# A nanobody at the surface of Profftella YbeY

The starting design was a nanobody (VHH) modelled against the strands of the endoribonuclease YbeY from Profftella, with its loops also reaching nearby helical residues.

Target sequence: MLLSNHKKSLLLFVQYEDSRLKKFFPYALLKYWVKVALCSSAILTIRFVDIIEGQKLNYNYRKKKYATNILTFVYSKKNKPIHADIVLCVDVLQFEVKKYKKIIEEHVAHLIIHGILHAQGYCHKTTIEANKMKKNEIRLLKILNISNPYNNH

Starting nanobody: QVQLQESGGGLVQPGGSLRLSCSASGSNFRFYEMGWYRQALGKQRELVANILSIGYANYIDSVKGRFTISRDNAKNMVYLQMNSLKPEDTAVYFCNAVNLARLLDDDIEEYWGQGTQVTVSS

In silico complex, binder last:
Amino acid sequence: MLLSNHKKSLLLFVQYEDSRLKKFFPYALLKYWVKVALCSSAILTIRFVDIIEGQKLNYNYRKKKYATNILTFVYSKKNKPIHADIVLCVDVLQFEVKKYKKIIEEHVAHLIIHGILHAQGYCHKTTIEANKMKKNEIRLLKILNISNPYNNH
Amino acid sequence: QVQLQESGGGLVQPGGSLRLSCSASGSNFRFYEMGWYRQALGKQRELVANILSIGYANYIDSVKGRFTISRDNAKNMVYLQMNSLKPEDTAVYFCNAVNLARLLDDDIEEYWGQGTQVTVSS
């Protein structure tokens, strides 16, 4: 194969403080997804937490009294390399999968891709920015054999 | 503005222990991710361990189980306890601080200490 020269250096840490999803998301799978989404070198932490920790974090950093599905802490400049922490709340993820009839593997892949794009400087404040980010998410998810989560029609 | 000062390096025999300390000046220490990096002669600087702003630690595989990073937010201190030291741990060790990115437009700065030498030799 002739693609070996396009290397991205990745240091990935995975913390299963809540281990309920560990068998669905082993380190090797998460590393593959992250590598697909990265445009540059990165130091990243992915942490799975329960609802108690998720609520505490969202309150401490965003002053919201509820847990959210994903929190992304970015420490890098707008430039490279990327340095970020991604926190996923297992209870909220499981609730969303049941409520919206999603597949847990696809839902988490989408959220991680979304968080990594944000850490790299993508945003969705305007319609143009949102469409550009969605296009990249759809493309990256297709590489992972995951259908378009936005259901274009 | 953050200023970082390391201490605790030195010469130690294989199997020995050292405790590195990093004093940070300034306010809002709890919002920084703190880390220890090392640079061996002729090599690139590499992360050894970090401790997230949310309080949890990561370690690279080569030091896991031997090194422990900790922080004391009341004293603005970060520590690296290094046990079972090996010759390949010989390097200059640097304390690092990165602040949580602001949403609007602040330049995010990464801060480094001057480094402290750790030498593990028989």

All structures and binding effects described here were predicted, and none were measured. Numbering is sequential along each chain and follows no antibody scheme.

In CDR1, F31 rested on target Y61, and E33 lay beside target Y75, H83 and D85. CDR2 spread across the strands, with N58 hydrogen-bonded to target Q15 and T45, and Y56 reaching target R47 and E53. Framework L47 covered target L11 and F13, while CDR3 residues V98, L100 and A101 gathered around target F73, V74 and Y75.

## The loops around target Y75 and D85

The first candidate combined E33Q in CDR1 with N99M in CDR3 and was far inferior to the start by the score. E33 had leaned on target Y75 and hydrogen-bonded to H83, although it sat near the like charge of target D85. N99 had only grazed target V74 and Y75. The mutant could not be placed reliably, so neither mutation can be blamed alone.

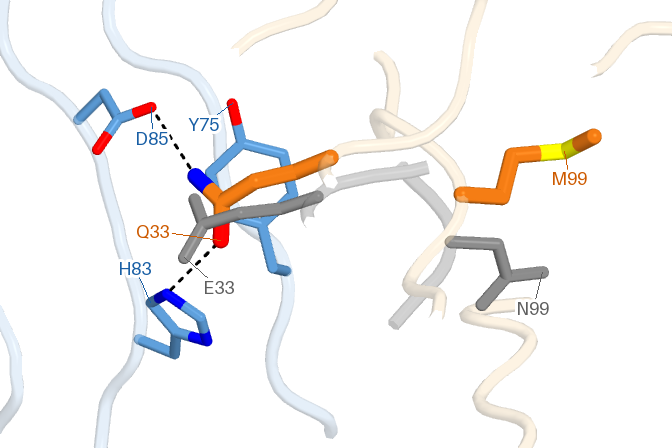
E33Q and N99M near target Y75, H83 and D85, with old side chains in gray, new ones in orange and target residues in blue. Here and below, any dashes link polar atoms that lie close in one sampled model; the text follows the consensus of the predictions, so the two can differ.

Pairing E33H with V98Y also gave a far inferior candidate. Both original residues had pressed against target Y75, and no dependable pose emerged for their replacements. Two new rings may have crowded that tyrosine.

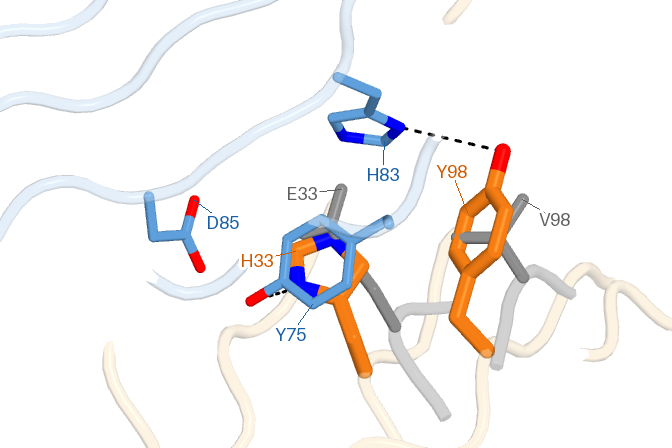
E33H and V98Y beside target Y75, H83 and D85.

I108T, in CDR3, was far inferior by the score. The isoleucine had only brushed target Y75, S76 and K77, yet with threonine the binding pose became uncertain. The position may need a nonpolar side chain, though such light contact hardly explains so large a drop.

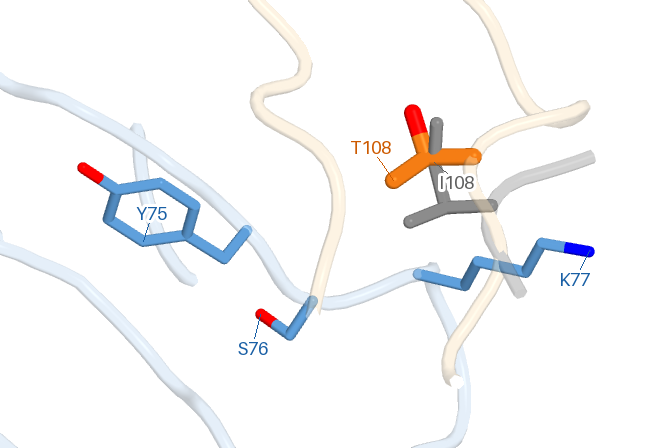
I108T with target Y75, S76 and K77.

The CDR1 mutation R30A proved inferior to the start. R30 had made no consistent contact with YbeY, and the alanine variant had no trustworthy pose. The contacts offer no explanation here.

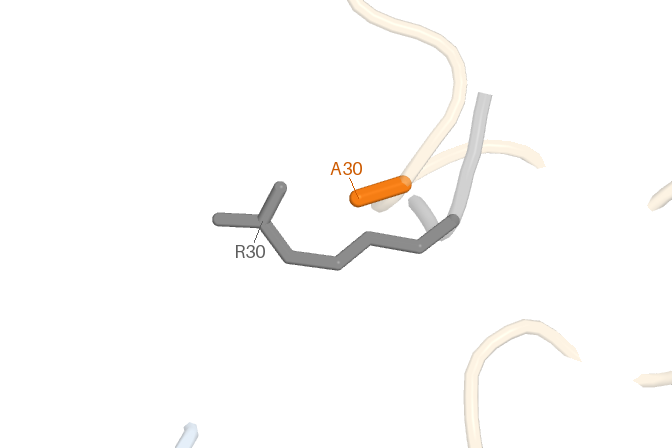
R30A, with no target residue near enough to draw.

Next came L52R in CDR2 with L100H in CDR3, an inferior combination by the score. L52 had lain against target T45 and D85, and L100 among the target aromatics Y61, F73 and Y75. Exchanging two leucines for polar residues plausibly cost hydrophobic packing. An arginine near target D85 might have formed a salt bridge, but the pose was too uncertain to show one.

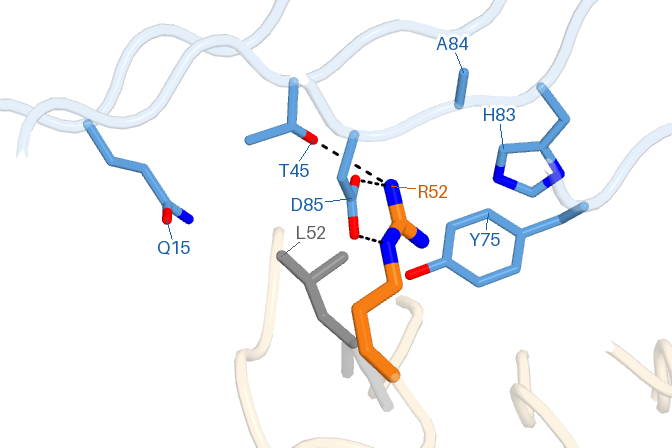
L52R among target Q15, T45, Y75, H83 and D85.

E33K together with I108V was superior by the score and became the working design. K33 kept the packing on target Y75 and H83 and the hydrogen bond to H83, and it formed a salt bridge with target D85 where glutamate had presented a like charge. V108 settled against target Y75, S76 and K77, which isoleucine had only skimmed, while binder I54 lost contact with target F73. Turning repulsion into attraction is an appealing explanation, but the valine may share the credit.

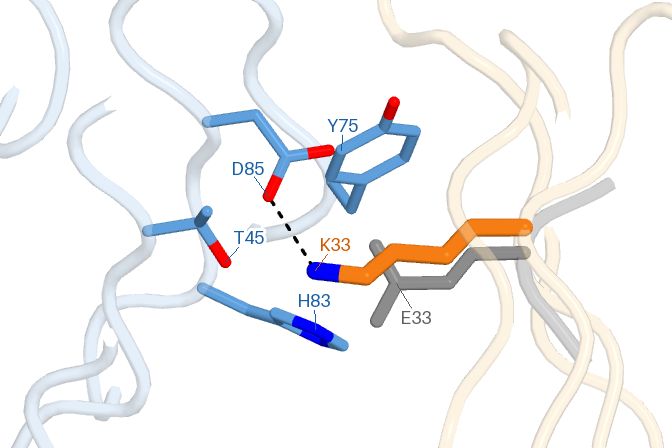
E33K with target T45, Y75, H83 and D85.

## The strand face and the CDR3 edge

With N58T in CDR2, the candidate was far inferior to the working design. N58 had rested on target F13 while hydrogen-bonding to Q15 and T45, and the mutant found no reliable placement. An asparagine amide can donate and accept hydrogen bonds at separate atoms, and the shorter, branched threonine probably could not span the same partners.

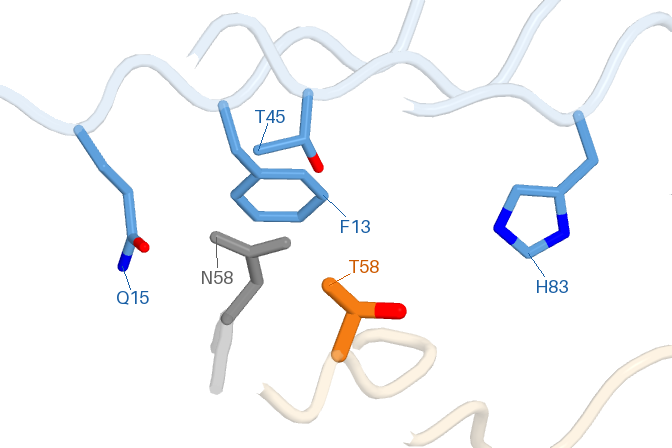
N58T near target F13, Q15, T45 and H83.

L104T, in CDR3, came out inferior. Neither leucine nor threonine touched the target consistently, although binder F31 lost its contact with target Y61. An indirect effect on loop shape is possible, but nothing at position 104 itself accounts for the result.

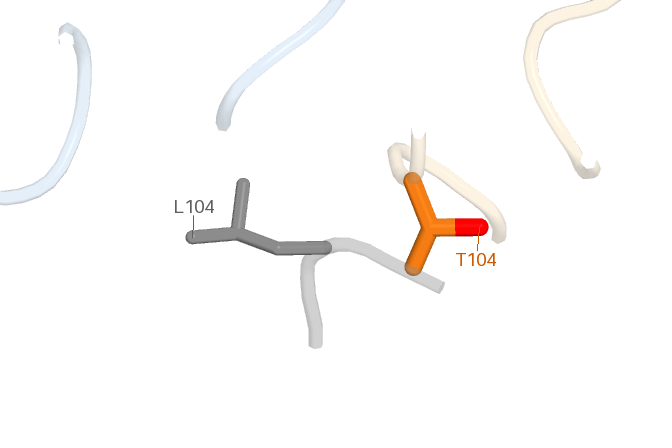
L104T, with the old binder laid onto the new pose and no target residue close enough to draw.

The CDR3 pair L100M and D105Q was superior by the score, and both mutations were carried forward. M100 occupied the same patch as leucine, against target Y61, F73 and Y75. Whereas D105 had had no steady partner, Q105 lay along target V74, K77 and K78 and hydrogen-bonded to the backbone of target S76 and A119. Binder A101 also gained packing on target V74 relative to the previous working design. The new contacts suggest that glutamine's extra reach and hydrogen-bond donor mattered, although neither mutation was tried alone.

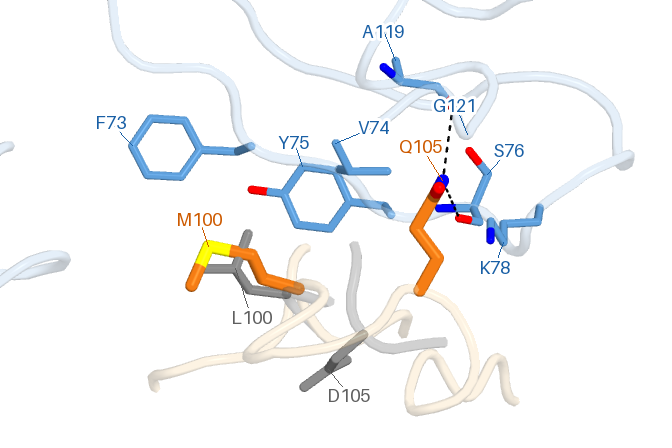
L100M and D105Q with target F73, V74, Y75, S76, K78, A119 and G121.

Combining A57L and N58H in CDR2 made the candidate far inferior. A57 had bonded to target Q15 through its backbone, next to the N58 contacts with target F13, Q15 and T45. No credible pose remained. Larger side chains may have disrupted this close approach to the strands, though their separate effects are unknown.

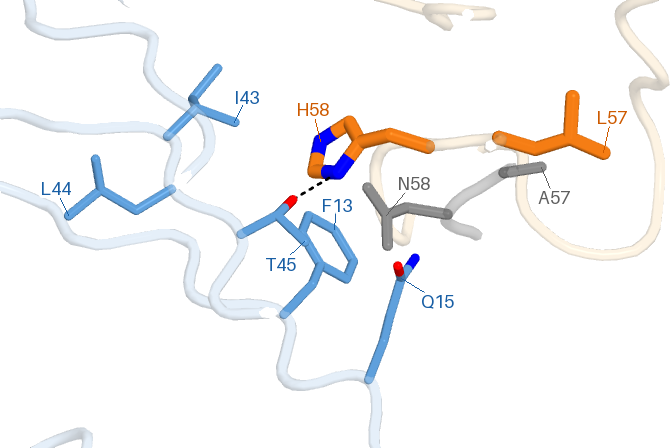
A57L and N58H facing target F13, Q15, I43 and T45.

By the score, A101F in CDR3 was far inferior too. Alanine had nestled against target V74 and shared a backbone-to-backbone hydrogen bond with it. Phenylalanine lost that bond and scarcely reached the valine, presumably because its ring kept the two main chains apart.

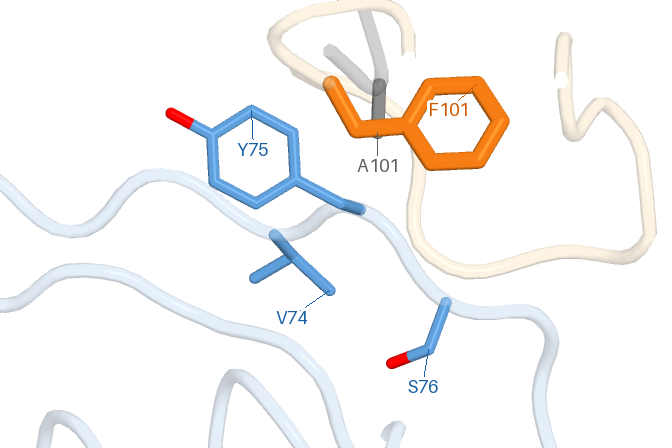
A101F beside target V74, Y75 and S76.

A candidate carrying V98F and Q105L was far inferior to the working design. F98 kept the contact with target Y75 and added H83, and binder K33 gained packing on target D85. However, L105 gave up glutamine's packing and hydrogen bonds for a faint touch on target S76, and binder V108 lost its packing on that serine. Leucine's side chain cannot hydrogen-bond, which is a likely cause, but F98 may have contributed.

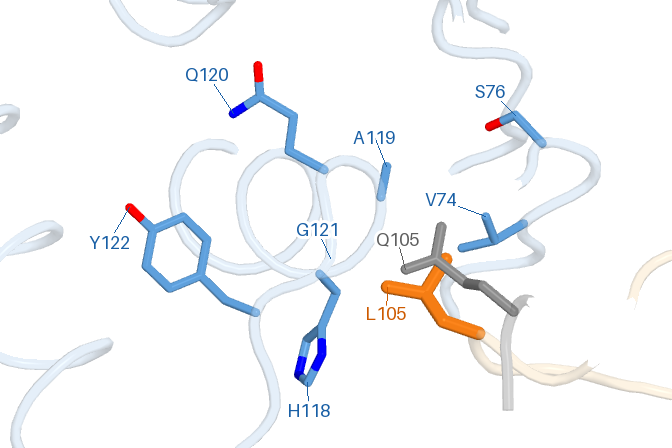
Q105L with target V74, S76, H118, A119 and G121.

## From target R47 across to the S76 loop

Y56F, in CDR2, was about level with the working design by the score and was not kept. By this stage Y56 lay against target R47, with its hydrogen bond going to target D85. Phenylalanine retained the R47 contact without that bond, and framework I60 picked up target L11. The ring therefore seemed to matter more than the hydroxyl.

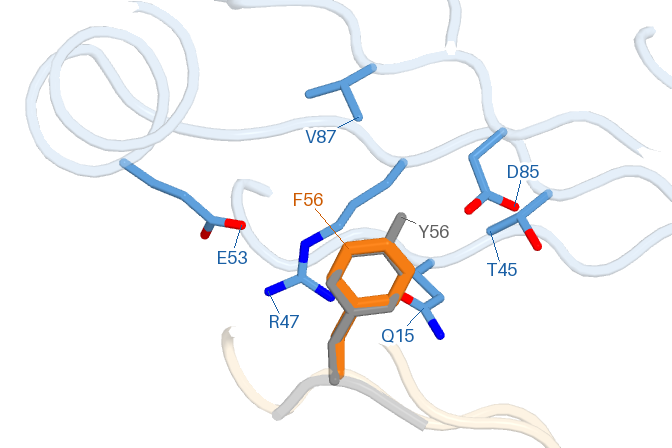
Y56F near target R47, E53, D85 and V87.

The CDR3 mutation V108W was far inferior by the score. Tryptophan contacted target Y75, S76 and K77 as valine had, and even added a hydrogen bond to the S76 backbone, but the nanobody's pose shifted. Making room for the indole may have compromised the fit elsewhere. Together with the threonine result, this suggests a site for a modest hydrophobic residue.

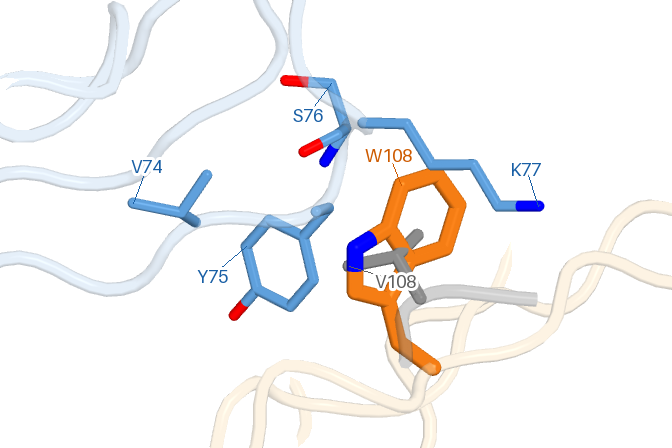
V108W against target V74, Y75, S76 and K77.

Y56W gave a superior candidate, which became the working design. W56 stayed on target R47, extended to target L57 and V87, and hydrogen-bonded to target E53 in place of D85. The broader indole apparently reached hydrophobic surface that tyrosine and phenylalanine had left uncovered, while its NH offered a donor for the glutamate.

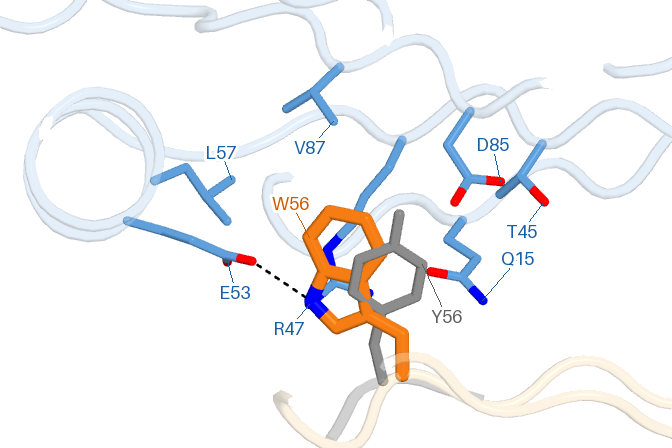
Y56W with target R47, E53, L57, D85 and V87.

Two residues along CDR2, N58Q was far inferior by the score. Glutamine preserved the contact with target F13 and the hydrogen bonds to Q15 and T45, and it added packing on T45. These contacts do not explain the loss. Since threonine also failed, the site may depend on asparagine's exact length and geometry.

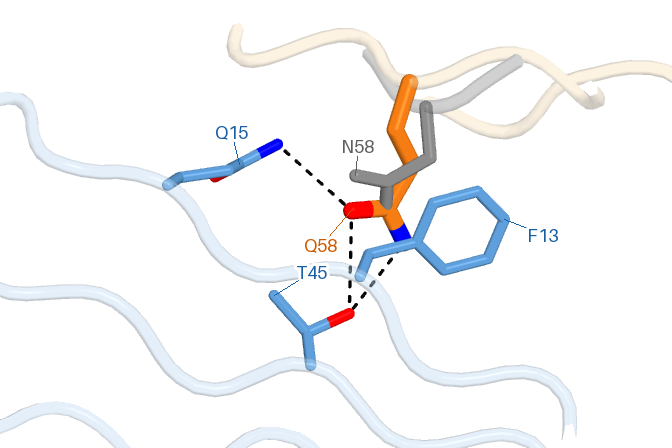
N58Q beside target F13, Q15 and T45.

K33L with the reversion Q105D yielded a far inferior candidate, with no reliable pose. Leucine could supply neither lysine's salt bridge to target D85 nor its hydrogen bond to H83. Aspartate lacked the reach and donor group of Q105, which by then bonded to the backbone of target S76, A119 and G121. Either loss, or both, could have been responsible.

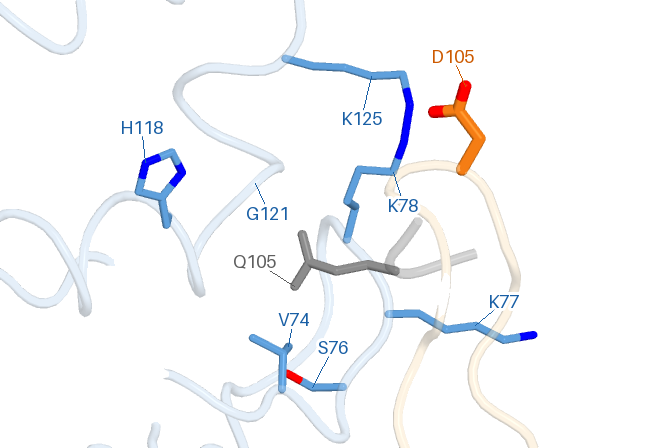
Q105D laid onto the earlier design's pose, near target V74, S76, K77, K78 and G121.

W56Q was inferior to the working design by the score. Glutamine lost tryptophan's packing on target R47, L57 and V87 and its bond to E53, making only glancing contact with target Q15, E17 and R47. Binder A101 also stopped packing against target V74. A flexible amide appeared to be a poor substitute for an aromatic face here.

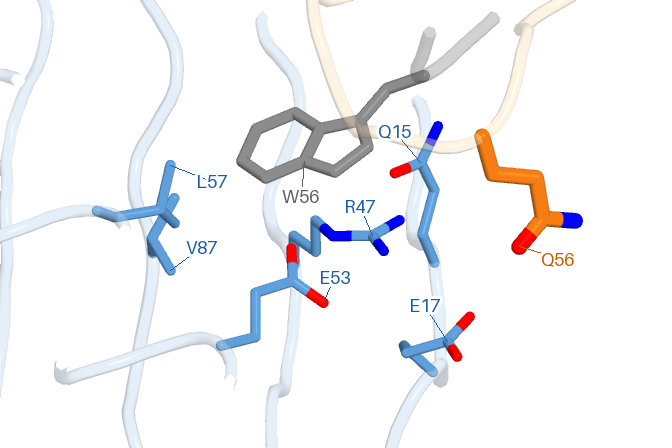
W56Q among target Q15, E17, R47, E53, L57 and V87.

## The whole interface

The best design overall carried E33K, Y56W, L100M, D105Q and I108V. It was far superior to the start by the score, and its interface was predicted with confidence.

Final nanobody: QVQLQESGGGLVQPGGSLRLSCSASGSNFRFYKMGWYRQALGKQRELVANILSIGWANYIDSVKGRFTISRDNAKNMVYLQMNSLKPEDTAVYFCNAVNMARLLQDDVEEYWGQGTQVTVSS

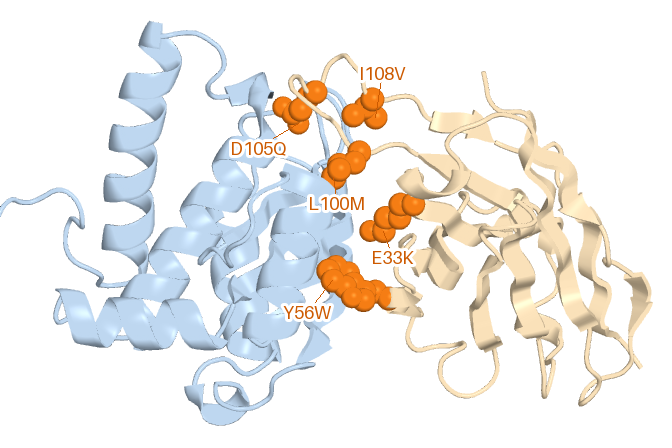
The final complex, with YbeY in pale blue, the nanobody in pale orange and side chains that differ from the start as orange spheres.

Over YbeY's strands, the predictions favored a lysine at binder position 33 to meet target H83 and D85, and a broad aromatic at 56, best of all tryptophan, to cover target R47, L57 and V87. They favored keeping asparagine at 58 to bridge target Q15 and T45, near the framework contacts of L47 and I60 with target L11.

In CDR3, the favored arrangement placed hydrophobic V98 and M100 around target Y75, a small A101 against the backbone of target V74, a glutamine at 105 to bond with the target's main chain, and a compact nonpolar residue at 108. The support for K33, M100, Q105 and V108 came from paired mutations, so their individual shares remain uncertain.

The predictions disfavored bulky rings at binder positions 101 and 108, threonine at 108, glutamine at 56 and every replacement tried at 58. They also argued for caution with binder R30 and L104, where mutations were costly even though neither residue had a steady partner on YbeY.